# Side-chain changes in a minibinder against a bacterial hemerythrin-like domain-containing protein

Target sequence: MKNVLYIVWTDNNKLGIPIIDEQHRGIVSTINSLHYFMQTGHGGKIIKPTLITLQQYTDIHFRTEEALMAEAGYPAFDEHVKLHKELMDKTRRLSVDANKYEDPIEVLKFLKGWWLAHISKEDRKYAPFITKLAGT

Starting minibinder, 79 residues: SREMAKALYDENVDAARKLALLTGVDEKKIDEAVEAVLKAFGYSDDTDPEELILISRAIRIALLKLVKKQMRENARRAQ

The two are predicted to dock like this:
Amino acid sequence: MKNVLYIVWTDNNKLGIPIIDEQHRGIVSTINSLHYFMQTGHGGKIIKPTLITLQQYTDIHFRTEEALMAEAGYPAFDEHVKLHKELMDKTRRLSVDANKYEDPIEVLKFLKGWWLAHISKEDRKYAPFITKLAGT
Amino acid sequence: SREMAKALYDENVDAARKLALLTGVDEKKIDEAVEAVLKAFGYSDDTDPEELILISRAIRIALLKLVKKQMRENARRAQ
């Protein structure tokens, strides 16, 4: 009970789109796994494998979102796709430049900051359009 | 601690399994993929806490491969 996860996943994080919500949960749990290894002193050895796993999630997640947004006619589709490209580039650069970070905590902070902001702010913007489509 | 590692393992596996089911992957294929990873790593009740998390990552990778394959099949059916 006293051990607090780095990112606490709750119902407040859900958009109400089950496939997206599970993808978001998977991304969060990937970041939390890195945090666990940092607490045990082994964060440096798993940074690269963690970033590779996150890139696999990125491929699946962005493909899913873009398909749903396109189907729903989300008005800001092009703007959201641009954010996806930026986040993919940042994630890829972290993977390539992992040895430039002297401390795994800086990688962890970037992952939390970039991914949580995207999930909590930008993905929430399309949710009304996608849920409206599901209701029809 | 082992309690936290088990919680992370459970969360990692549950999220990946639910994603695969929601994508349309057959549950039998999901179970077979999970079992194959557990066997390959020698999973047991005594598995070290950090190894539990590593096994959950291997399960996630295996299930995400099934998800990617299913998404391609779903896209073909939509055409």

The site on this hemerythrin-like protein is largely helical. In the starting design, binder helix 1 runs from target Y36 past R25 to P18 and I19, while binder helix 3 stretches from target F37 past T30 to Y57 and I60. All structures and binding effects are computed predictions, with no experimental measurement behind them.

## Round 1: R60M

With R60M in binder helix 3, the modelled interface improves greatly, and the change is carried forward. Arginine hydrogen-bonds to target T30 and lies against T30 and Y57; methionine keeps only the Y57 contact. Nearby, binder R57 gains a hydrogen bond to target T50 and contact with T53. Removing a long, charged neighbour may let R57 settle against this uncharged patch.

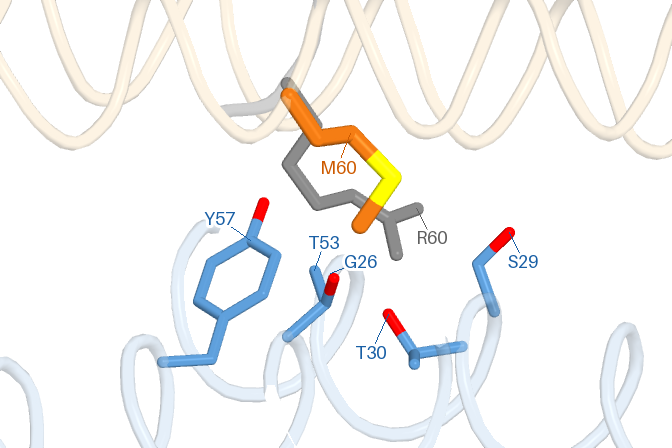
R60M near target T30, T53 and Y57, with the old side chain in gray, the new one in orange and target residues in blue. These views use one predicted model apiece and draw its polar contacts as dashes; the text counts only contacts that most of the models share.

## Round 2: L8Q

L8Q, in helix 1, scores level with the best design so far and is not kept. Leucine touches target L5, N32 and Y36, whereas glutamine meets S33 and Y36 and hydrogen-bonds to the S33 backbone. The polar contact may offset the lost packing.

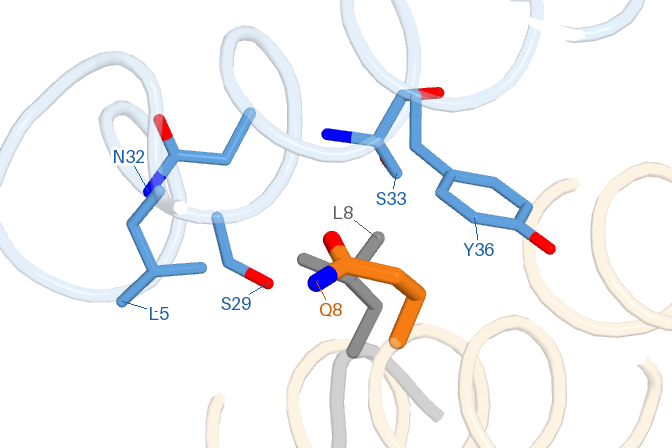
L8Q beside target L5, N32, S33 and Y36.

## Round 3: L64V

Shortening a helix 3 side chain through L64V is expected to reduce affinity sharply. Valine still meets target Y57 and I60 but no longer reaches Q56, and a new salt bridge between binder K68 and target D59 does not compensate. Leucine probably fills this space better, and it also suits a helix better than β-branched valine.

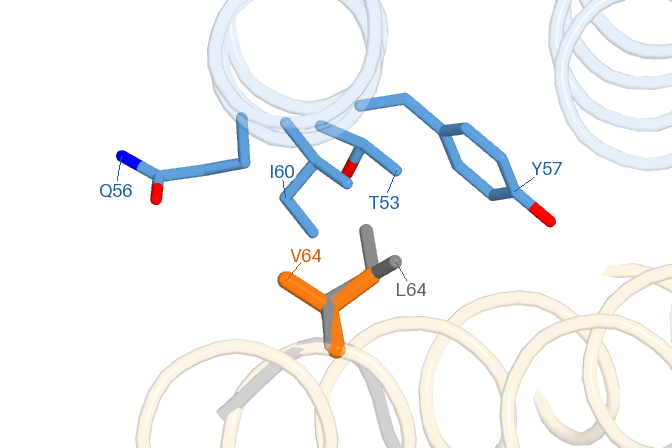
L64V with target Q56, Y57 and I60.

## Round 4: S1W

At the binder's N-terminus, S1W is predicted to be highly damaging. Serine rests against target M1; tryptophan lies on Y36 and T40 instead, and binder M4 loses target N3. The bulky ring may disturb the seating of helix 1.

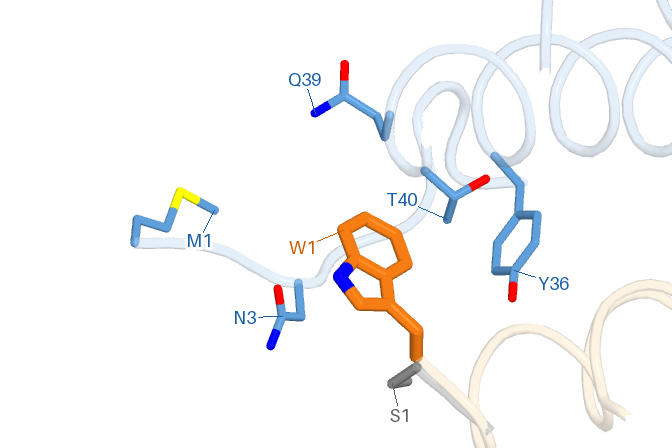
S1W among target M1, N3, Y36 and T40.

## Round 5: S1M

S1M, at the same position, is predicted to be tolerated without benefit, so serine stays. Methionine gives up target M1 and only grazes Y36, while nearby helix 1 contacts rearrange. A flexible chain is perhaps easier to accommodate here than a rigid ring.

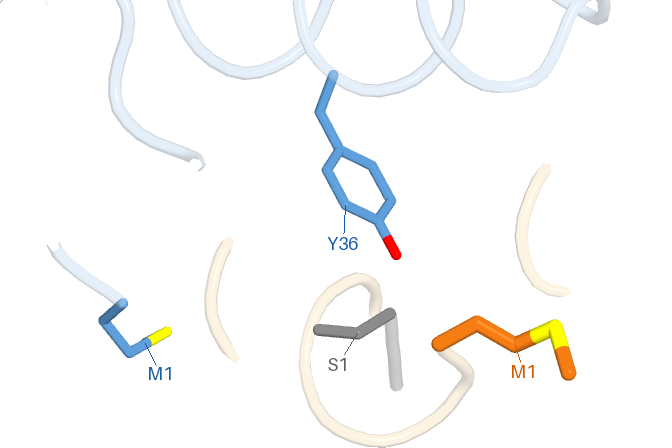
S1M near target M1 and Y36.

## Round 6: D14E

The helix 1 change D14E underperforms the best design so far in silico. Both acids form a salt bridge with target R25, and glutamate adds packing against it. The contacts alone do not explain the decline, though the longer chain may cost more to hold in place.

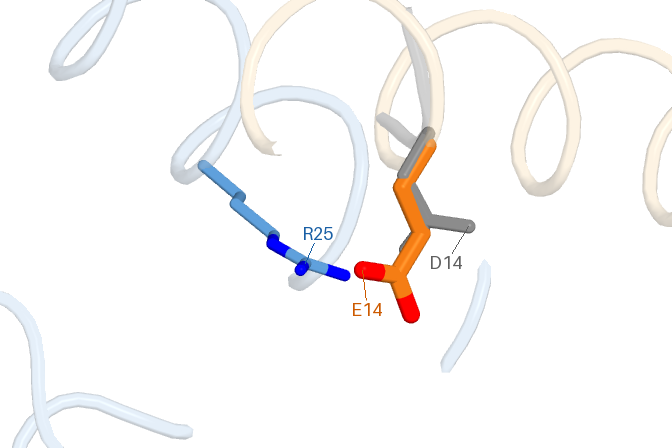
D14E next to target R25.

## Round 7: A15K

A15K, in helix 1, scores far below the best design so far. Alanine sits against target R25, but the lysine variant cannot be placed reliably on the target, so its contacts are unknown. Crowding and repulsion from R25 are both plausible.

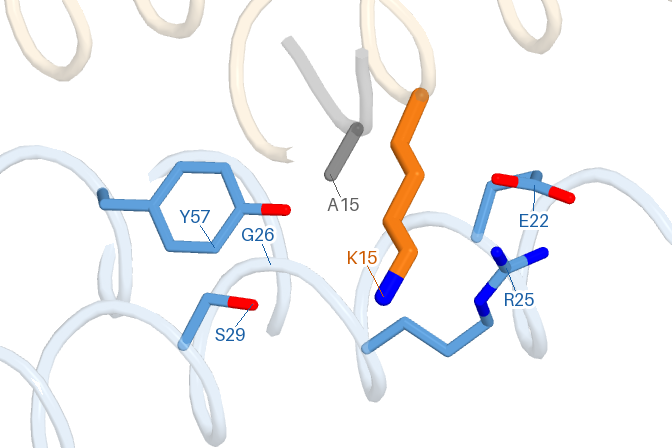
A15K with target E22, R25, G26 and Y57.

## Round 8: A16V

One residue further along, A16V makes no appreciable difference in silico and is set aside. Alanine and valine both merely skim target Y57, which suggests that this position has room for a little more bulk but gains nothing from it.

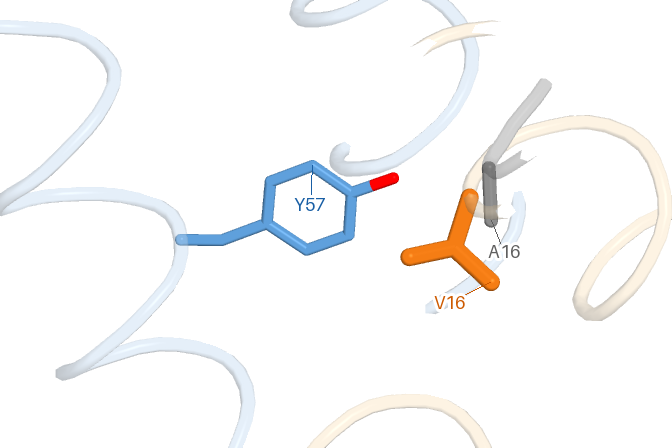
A16V near target Y57.

## Round 9: M71L

When M71L is made in helix 3, the modelled interface deteriorates. Methionine packs against target I60, whereas leucine only brushes I60 and T64. The longer, unbranched chain seems better able to reach this hydrophobic surface.

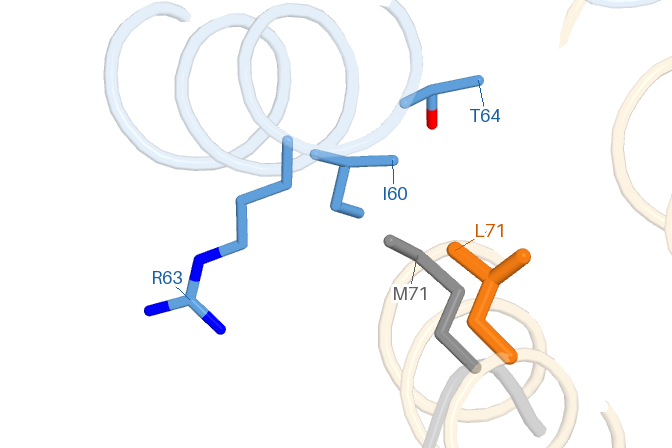
M71L facing target I60, R63 and T64.

## Round 10: D14Y

D14Y, in helix 1, is expected to reduce affinity substantially. Tyrosine lies against target R25 but cannot replace aspartate's salt bridge. Taken with D14E, this suggests that the position benefits from both a negative charge and a short side chain.

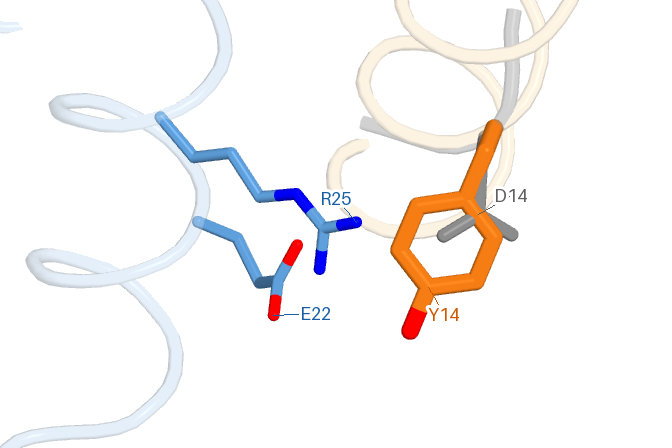
D14Y beside target E22 and R25.

## Round 11: L19G

Removing a helix 1 side chain with L19G is predicted to be neutral, and leucine is retained. Its packing against target I19 and Q23 gives way to glycine's faint contact with I19 and E22. That packing apparently contributes little, although the contacts do not explain why a poor helix former is tolerated.

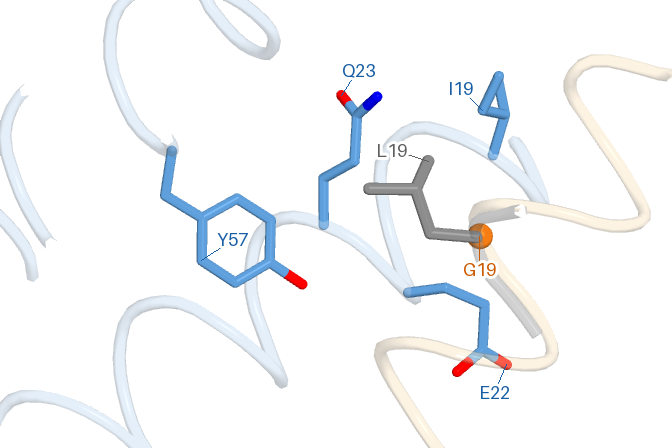
L19G with target I19, E22 and Q23.

## Round 12: A15Q

A15Q, in helix 1, underperforms by a wide margin in silico. Glutamine keeps alanine's contact with target R25, adds G26 and Y57, and hydrogen-bonds to Y57. Elsewhere, binder E11 loses target S29 and binder R57 loses target P49. Since neutral glutamine and charged lysine both fare poorly, size is the likelier problem: alanine may let the helix approach more closely.

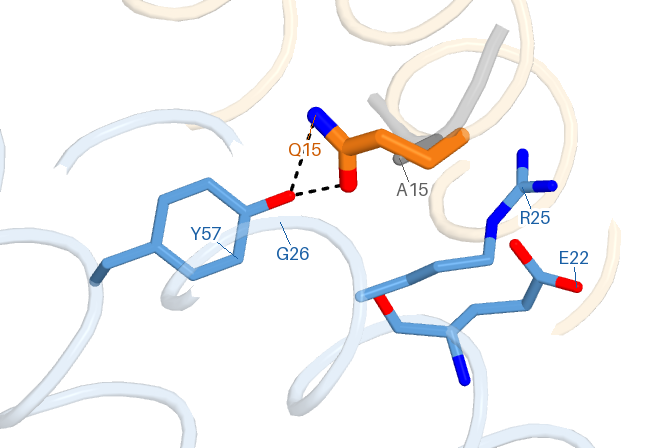
A15Q among target R25, G26 and Y57.

## Round 13: T23W

Late in helix 1, T23W scores below the best design so far. Threonine hardly reaches target I19, while tryptophan covers I60, R63 and T64 and hydrogen-bonds to T64. However, target R25 loses its salt bridge with binder D14 and its packing with binder E11. The ring appears to gain its contacts by shifting the helix away from more useful ones.

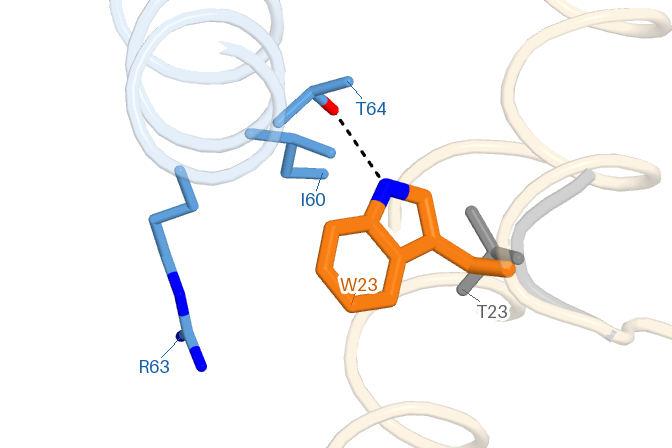
T23W near target I60, R63 and T64, with the old binder superimposed on the new pose.

## Round 14: M4K

M4K, early in helix 1, is expected to leave affinity about the same and is not adopted. Methionine touches target N3, V4, L5 and Y36; lysine retains only Y36. Contact with the target's N-terminal stretch thus seems dispensable.

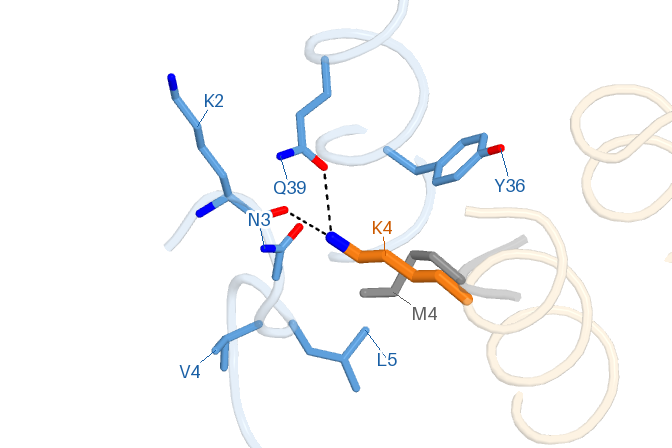
M4K alongside target N3, V4, L5 and Y36.

## Round 15: M60Q

In helix 3, M60Q is predicted to be advantageous and is carried forward. Glutamine trades methionine's contact with target Y57 for packing on T53 and a hydrogen bond to T30, while several helix 1 contacts shift. It plausibly offers the hydrogen bonding of the original arginine without the charge or length.

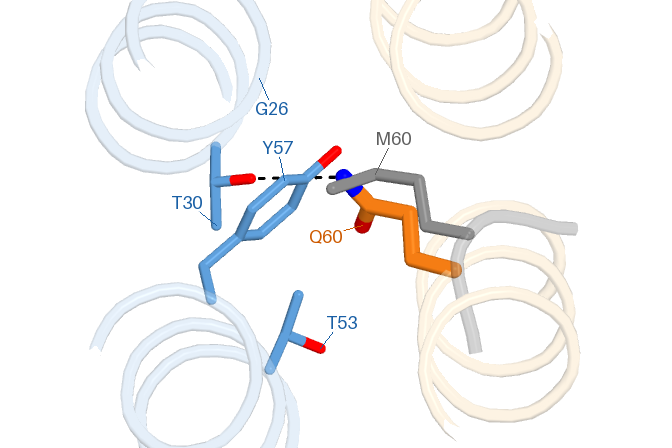
M60Q with target T30, T53 and Y57.

## Round 16: I61L

The neighbouring change I61L scores on a par with the best design so far, so isoleucine remains. Leucine keeps the contact with target I52 and extends to T53 and Q56. Either hydrophobic isomer seems adequate, and the added contacts bring no evident gain.

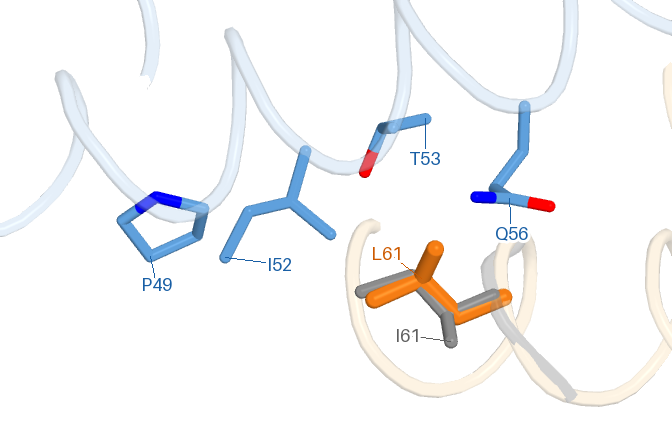
I61L beside target I52, T53 and Q56.

## The resulting design and what the target favors

The best design overall differs from the start only by R60Q, reached through methionine, and far outperforms it in silico, with a confidently predicted interface.

Final sequence: SREMAKALYDENVDAARKLALLTGVDEKKIDEAVEAVLKAFGYSDDTDPEELILISRAIQIALLKLVKKQMRENARRAQ

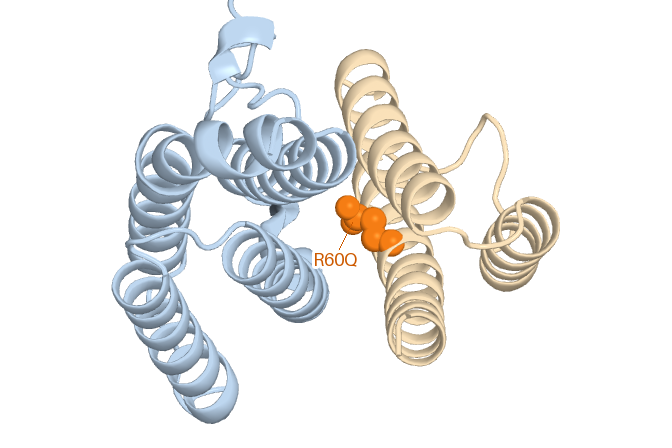
The whole final complex, with the target in pale blue, the binder in pale orange and the R60Q side chain as orange spheres.

On binder helix 3, the predictions favor an uncharged residue at position 60, with glutamine, which hydrogen-bonds to target T30, the best of those tried. Beside it, binder R57 hydrogen-bonds to target T30, S33 and T50, though its contribution is not tested directly. The patch around target I60 calls for hydrophobic side chains with enough reach: leucine at binder position 64 and methionine at 71.

On binder helix 1, the predictions favor a short acid at 14, paired with target R25, and a small residue such as alanine at 15. Binder positions 4, 8, 16 and 19, like 61 on helix 3, tolerate the changes tried without gaining from them.

The predictions argue against long side chains at binder position 15, tryptophan at 1 or 23, and arginine at 60. Extra contacts at a changed residue are a poor guide by themselves, since they can come at the expense of contacts elsewhere.